# Shaping a nanobody against the helices of an Hpt domain

An asparagine, its polar amide set beside oily leucines, marks the helical surface considered here. The target was a Sulfurimonas protein containing a signal transduction histidine kinase phosphotransfer (Hpt) domain, and the binder was a nanobody. All structures were computed, and each effect reflects a model's rating of the interface, not a measurement.

Target sequence: MPILTPDYSTINHEEMASAIGLKIKHIPILINSFLNETPPILIVLEEGIKDRNYSNIKAHAHAIKGSAGNLRFDEIYEMSKELEFAGSDAKEDFEYEAYLQAIKDAIATISAV

Starting nanobody: EVQLVESGGGLVQPGGSLRLSCAASGFTSSIFLMGWFRQAPGQEREFVALIVIRTGMTDYSDSAKGRFTISRDNAKNTVYLQMNSLKPEDTGVYFCAAIARDLRNPDGPPERYWGQGTQVTVSS

The two are predicted to dock like this:
Amino acid sequence: MPILTPDYSTINHEEMASAIGLKIKHIPILINSFLNETPPILIVLEEGIKDRNYSNIKAHAHAIKGSAGNLRFDEIYEMSKELEFAGSDAKEDFEYEAYLQAIKDAIATISAV
Amino acid sequence: EVQLVESGGGLVQPGGSLRLSCAASGFTSSIFLMGWFRQAPGQEREFVALIVIRTGMTDYSDSAKGRFTISRDNAKNTVYLQMNSLKPEDTGVYFCAAIARDLRNPDGPPERYWGQGTQVTVSS
């Protein structure tokens, strides 16, 4: 799976609500919850990548994957899944730093509401 | 098999209190959100409260705000609805809802699930 560069700055809240089966009024709460919970996870994930702590990489990539999947941020989900698998297999030649940066960049396109 | 089991409904006088519980089972460990809806006879099911399980962020309907509190016990996969200052217009069947993944299909998208409901009657 290649590194992806999604742009979520134009999320249609009605379409997102429909995709996850909720009312449009709930979407801002869910987006803000995602944006509040992901920075601490990314900090620990980055430390794991610097130290090649594969257990840490697997666990924190898994957390980002789950949160992104709940809101159908599919590109974040897929990149986090690849990062989780790489950590699970203790792959030494995987592009950990590039995937982390791509996930950060993707999250940065999501507007707080 | 996935289950949402409500409890704690009953008959109370106006101004009284009730605490509803909803226990969830059969889902992956990462339930996305849970909430409460209610339905009076002849009416549509209406939103009451929700909580995002991982973060604890909440939202309430206008009629619930200030009187009802949703809370969670993640160790028990259970949410509660504390209902204070109950009014006759709060009468109805209260349904627990969850957005979650079935443990038997953990890679699928999360889906909405409903409990069977618990009756709340506020009457003198």

Residues are numbered sequentially along each chain, not by an antibody scheme. At the start, Phe32 in the binder's CDR1 loop lay against that asparagine, target Asn70, and against target Leu30 and Leu71. CDR2 followed the target helix from His26 to Glu37, while CDR3 reached target Gly21, Leu22 and Asn70. Each step was made on the best design so far and compared with it.

## CDR3 and the CDR2 contacts around target Glu37

The first step, Arg104→Ser/Pro110→Phe in CDR3, increased predicted affinity. Pro110 had only grazed target Gly69 and Asn70, whereas the phenylalanine lay against target Ala19, Ile20 and Arg72. Ser104 brushed target Tyr77, where the arginine had held no steady contact. The binder shifted, and its Arg54 gained hydrogen bonds to target Ser67 and the Ala63 backbone. A ring covering nonpolar surface plausibly helped, although this step did not separate the mutations. Both were kept.

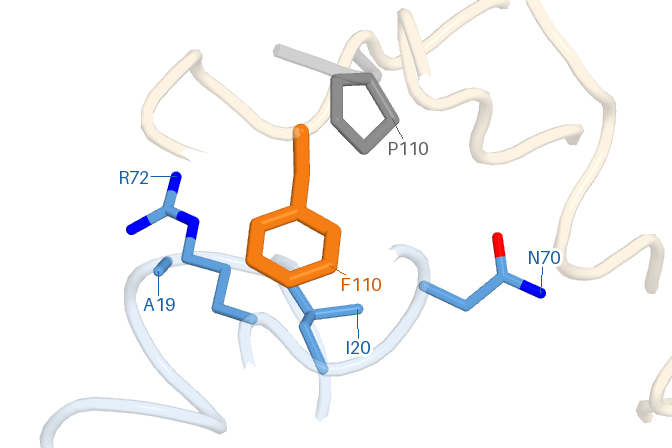
Pro110→Phe, with the old binder laid onto the new pose, the old side chain gray, the new one orange, and target Ala19, Ile20, Asn70 and Arg72 blue. Throughout, dashed lines are the polar contacts of just the one model drawn; the text goes by what most predictions agree on, which may be fewer bonds.

Arg54→Thr in CDR2 greatly reduced predicted binding. The arginine had formed a salt bridge with target Glu37 as well as its new hydrogen bonds, and the variant could not be placed reliably on the target. Threonine is uncharged and probably too short to span these partners. Arg54 stayed.

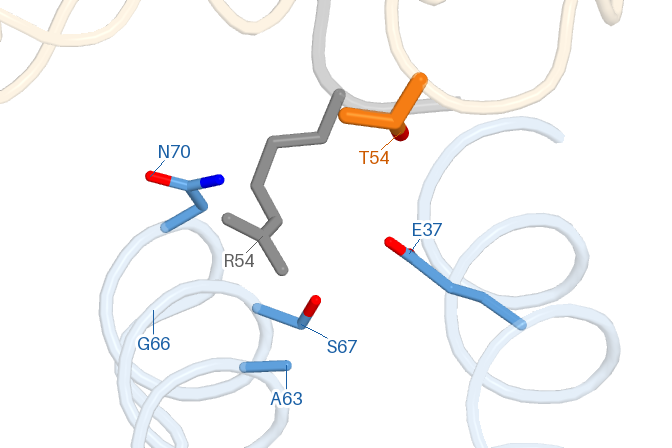
Arg54→Thr beside target Glu37, Ala63 and Ser67.

Thr55→Ser/Pro110 restored, that is Thr55→Ser/Phe110→Pro, gave a poorer predicted binder and was dropped. In CDR2, serine kept the hydrogen bond to target Ser33 but no longer rested on target Glu37. Proline gave up the ring's packing and only skimmed target Ala19 and Asn70, while binder Arg54 lost its bonds to target Ala63 and Ser67. Either mutation could have contributed.

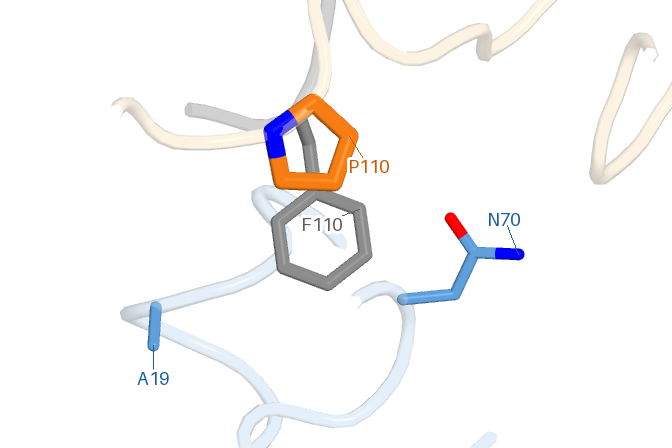
Phe110→Pro near target Ala19 and Asn70, with the old binder laid onto the new pose.

With Pro106→Ile in CDR3, the modelled interaction got stronger. Proline had packed against target Tyr77, and isoleucine reached target Asp74 as well. A close approach between the negative charges of binder Asp107 and target Asp74 also disappeared. Broader packing and less repulsion may have outweighed the hydrogen bonds lost elsewhere. Ile106 was carried forward.

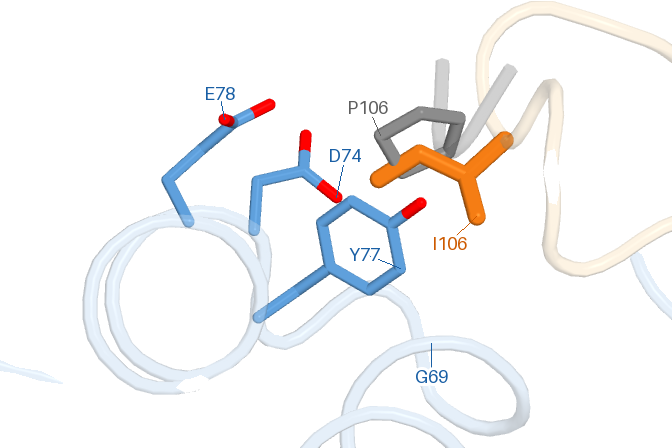
Pro106→Ile beside target Gly69, Asp74, Tyr77 and Glu78.

Predicted affinity decreased sharply with Thr55→Lys. Threonine had hydrogen-bonded to target Ser33 and leaned on target Glu37, but the variant had no dependable binding position. A lysine near a glutamate can look attractive, yet this spot may only have room for a small residue. Thr55 remained.

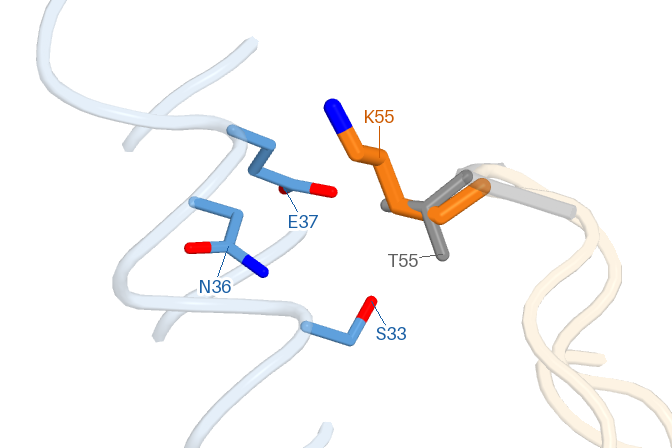
Thr55→Lys beside target Ser33, Asn36 and Glu37.

## CDR3 from target Ile20 to Tyr77

Arg101→Gly made predicted affinity much lower and was rejected. The arginine had donated a hydrogen bond to the backbone of target Gly69, despite lying near the like-charged target Arg72. Glycine removed that repulsion but made no lasting contact. The lost bond, perhaps with a floppier loop, apparently cost more than the charge relief gained.

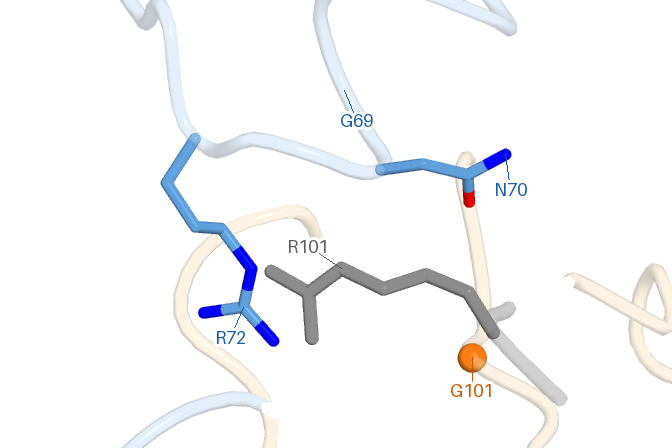
Arg101→Gly beside target Gly69, Asn70 and Arg72.

Ile99→Gln/Leu103→Thr produced a far poorer predicted binder. Ile99 had nestled against target Ile20 and Leu22, and glutamine exchanged this for a hydrogen bond to the Ile20 backbone. Thr103 retained the contact with target Gly66 and its own backbone bond to target Tyr77, but lost target Gly69. Binder Phe32 and Leu33 also lost some packing, suggesting a disturbed hydrophobic patch. The pair was discarded.

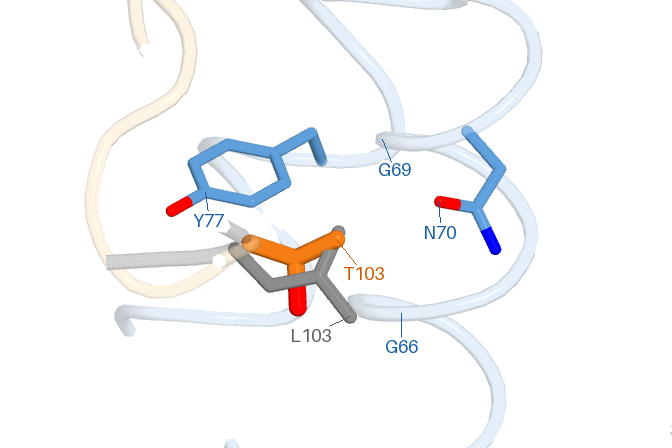
Leu103→Thr beside target Gly66, Gly69, Asn70 and Tyr77.

Thr58→Ala/Leu103→Thr improved predicted binding, and both mutations were kept. CDR2 position 58 merely brushed target Ile29 before and after, and Thr103 behaved as in the previous step, so their own contacts do not explain the gain. Elsewhere, binder Val52 and Thr55 settled against target Ser33, and the backbone of binder Ser104 bonded to target Tyr77. Since both steps shared Thr103, Gln99 became the likelier cause of the earlier loss.

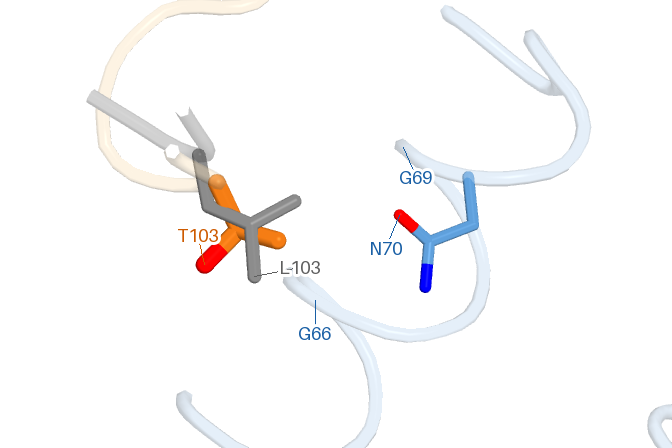
Leu103→Thr beside target Gly66, Gly69 and Asn70.

The modelled interaction got weaker with the reversal Ile106→Pro. Proline still met target Tyr77 and added a backbone hydrogen bond to target Arg72, but no longer reached target Asp74. The comparison had now favored isoleucine in both directions, probably for its wider packing, and it stayed.

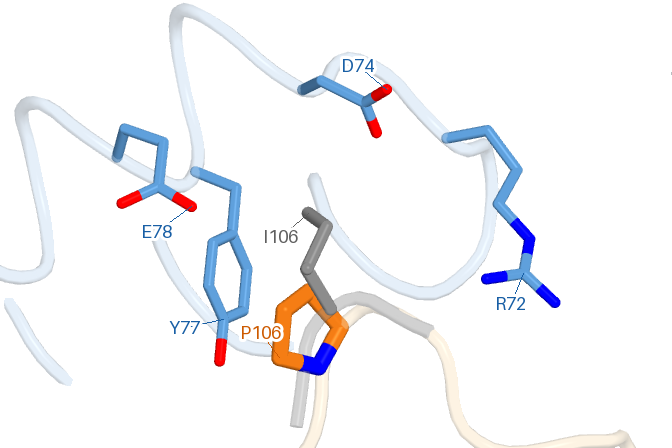
Ile106→Pro beside target Arg72, Asp74, Tyr77 and Glu78.

## The surface around target Leu30 and Ser33

Phe32→Ser in CDR1 reduced predicted binding severely. The ring had spanned target Ile20, Leu30 and Asn70, linking separate stretches of the target chain. With serine, no convincing arrangement of the complex emerged, presumably because a small hydroxyl group cannot fill that largely nonpolar space. Phe32 was retained.

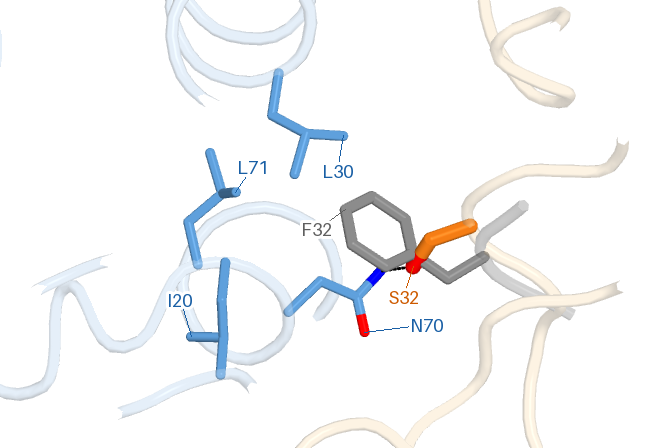
Phe32→Ser among target Ile20, Leu30, Asn70 and Leu71.

Thr55→Ser alone left predicted binding essentially unchanged. Serine preserved the hydrogen bond and packing with target Ser33 while losing target Glu37, so threonine's methyl group seemed dispensable. This also pointed to Phe110→Pro as the likely liability in their earlier pairing. The best design so far kept Thr55.

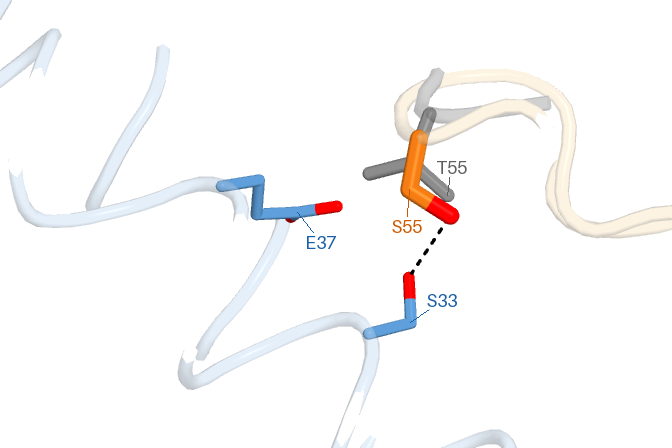
Thr55→Ser beside target Ser33 and Glu37.

After Phe32→Leu/Asp107→Met, predicted affinity was far lower. Leucine touched the same target residues as phenylalanine, though with a smaller, nonaromatic surface. In CDR3, methionine traded a salt bridge with target Arg72 for packing against target Tyr77, and binder Thr103 lost its hold on target Gly66 and Tyr77. The missing ring, the missing charge or both could have been responsible. Neither mutation was kept.

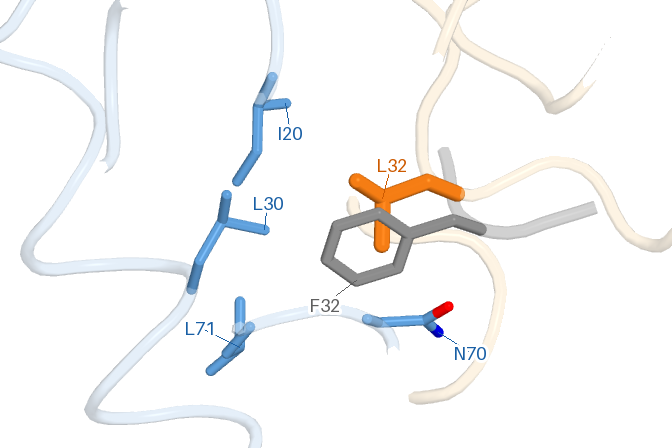
Phe32→Leu among target Ile20, Leu30, Asn70 and Leu71.

Ile99→Leu in CDR3 increased predicted affinity and was adopted. Its own contacts do not explain why: isoleucine had packed against target Ile20 and Leu22, while leucine scarcely reached Ile20. The benefit may have come through its neighbors. Binder Phe32 regained target Leu71, and binder Arg101 moved its hydrogen bond from target Gly69 to Asn70, no longer crowding the positive charge of target Arg72.

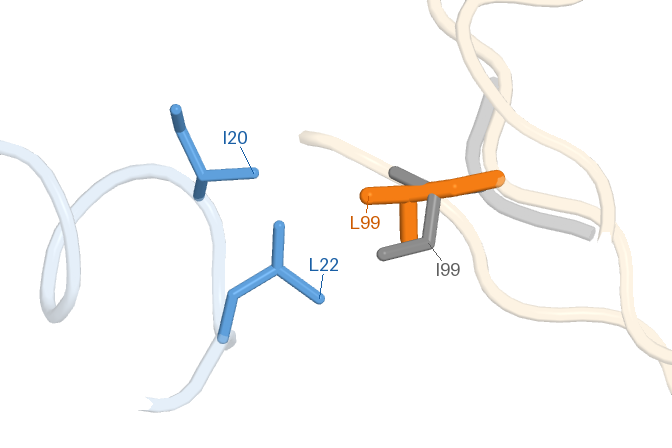
Ile99→Leu beside target Ile20 and Leu22.

## Across the site from target His26 to Asn70 and Tyr77

Leu50→Gln in CDR2 made the modelled interaction much weaker. Leucine had rested against target His26, and the glutamine variant could not be docked with confidence. The two side chains are broadly similar in size, which suggests that nonpolar character mattered beside the histidine ring. Leu50 stayed.

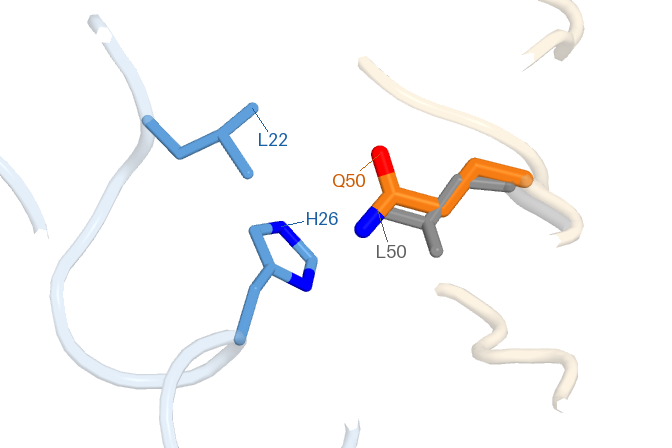
Leu50→Gln near target Leu22 and His26, with the variant laid onto the earlier design's pose.

Predicted affinity decreased steeply with Phe32→Ala/Arg112→Thr, which was set aside. The pair removed both the ring lying among target Ile20, Leu30, Asn70 and Leu71 and the CDR3 arginine that bonded to the backbone of target Gly21. No reliable complex was predicted. Given the earlier serine result, losing the ring may have been enough, so the importance of Arg112 remained uncertain.

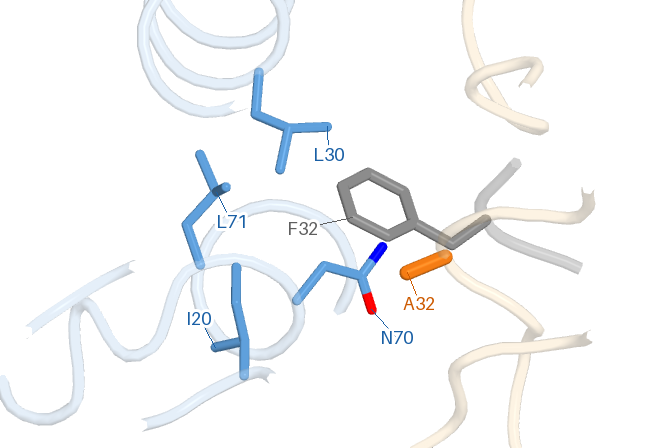
Phe32→Ala among target Ile20, Leu30, Asn70 and Leu71.

Ile106→Pro/Phe110→Pro yielded a much poorer predicted binder. Ile106 had packed against target Asp74 and Tyr77 and bonded to the tyrosine through its backbone, whereas proline only glanced off Tyr77. Pro110 kept target Ile20 but lost target Asn70. Farther away, the salt bridge between binder Asp59 and target Lys25 disappeared. The result agreed with the earlier proline reversals, and neither was kept.

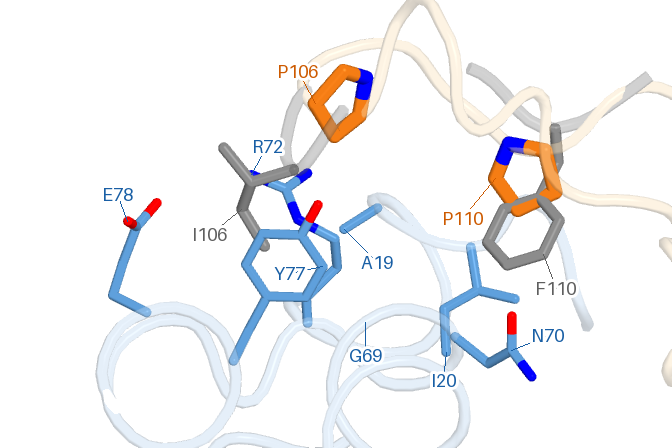
Ile106→Pro/Phe110→Pro with target Ala19, Ile20, Asn70, Arg72 and Tyr77.

Leu50→Ser greatly reduced predicted binding and was rejected. Without the leucine against target His26, the binder again had no trustworthy placement. Both a short and a longer polar residue had now fared badly, consistent with a need for hydrophobic packing, whether against the target or within the nanobody itself.

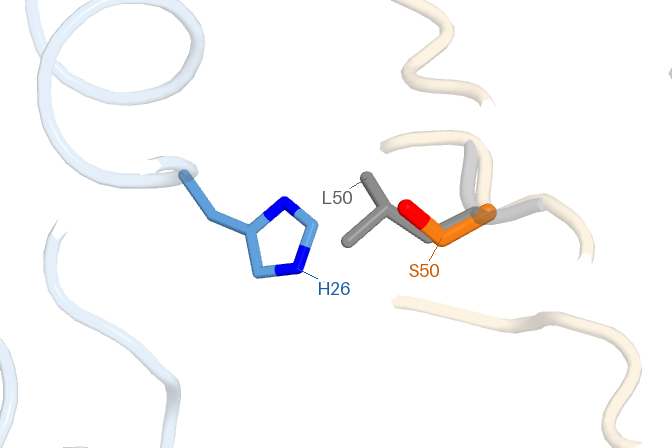
Leu50→Ser near target His26, with the variant laid onto the earlier design's pose.

With Phe32→Thr/Arg101→Asn, predicted affinity was much lower. Both original residues had engaged target Asn70, the ring by packing and the arginine by a hydrogen bond as well. The variant's position on the target was left unresolved. The shorter side chains probably could not enclose the asparagine, though their separate effects were unknown. The pair was dropped.

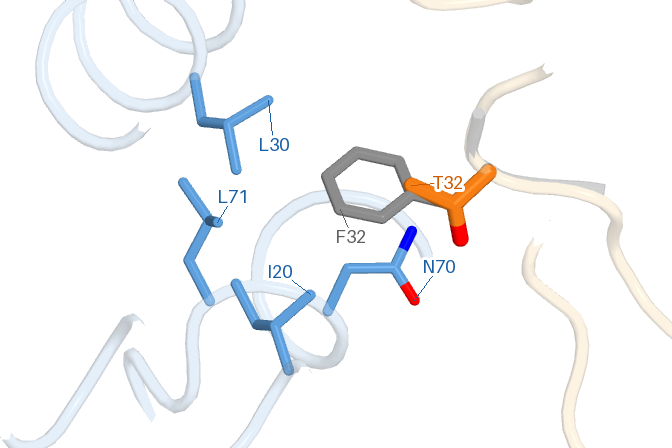
Phe32→Thr among target Ile20, Leu30, Asn70 and Leu71, with the variant laid onto the earlier design's pose.

## The whole interface

The best design overall carried Thr58→Ala/Ile99→Leu/Leu103→Thr/Arg104→Ser/Pro106→Ile/Pro110→Phe. Its predicted affinity was far higher than that of the starting nanobody, and its interface was modelled with confidence.

Final nanobody: EVQLVESGGGLVQPGGSLRLSCAASGFTSSIFLMGWFRQAPGQEREFVALIVIRTGMADYSDSAKGRFTISRDNAKNTVYLQMNSLKPEDTGVYFCAALARDTSNIDGPFERYWGQGTQVTVSS

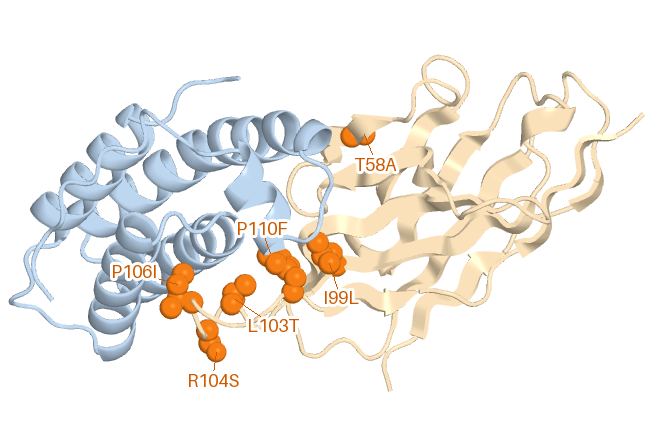
The final complex, with the target pale blue, the binder pale orange and the side chains that differ from the start as orange spheres.

The predictions favored a binder with hydrophobic anchors: phenylalanine at 32 among target Ile20, Leu30, Asn70 and Leu71, and leucine at 50 against target His26. In CDR3, they preferred isoleucine at 106 over target Asp74 and Tyr77, and leucine at 99, perhaps for its effect on neighbors. Phenylalanine at 110 beside target Ile20 also appeared useful, although it was never changed alone.

Around these anchors, they favored long arginines at binder positions 54 and 101, reaching target Glu37 and Asn70 respectively, and a small hydroxyl-bearing residue at 55 for target Ser33. Binder Asp107 and Arg112 supplied further polar contacts whose individual value was not isolated.

The predictions argued against small or polar residues at binder position 32, polar ones at 50 and probably 99, shortening Arg54 or Arg101, lysine at 55, and proline at 106 and probably 110.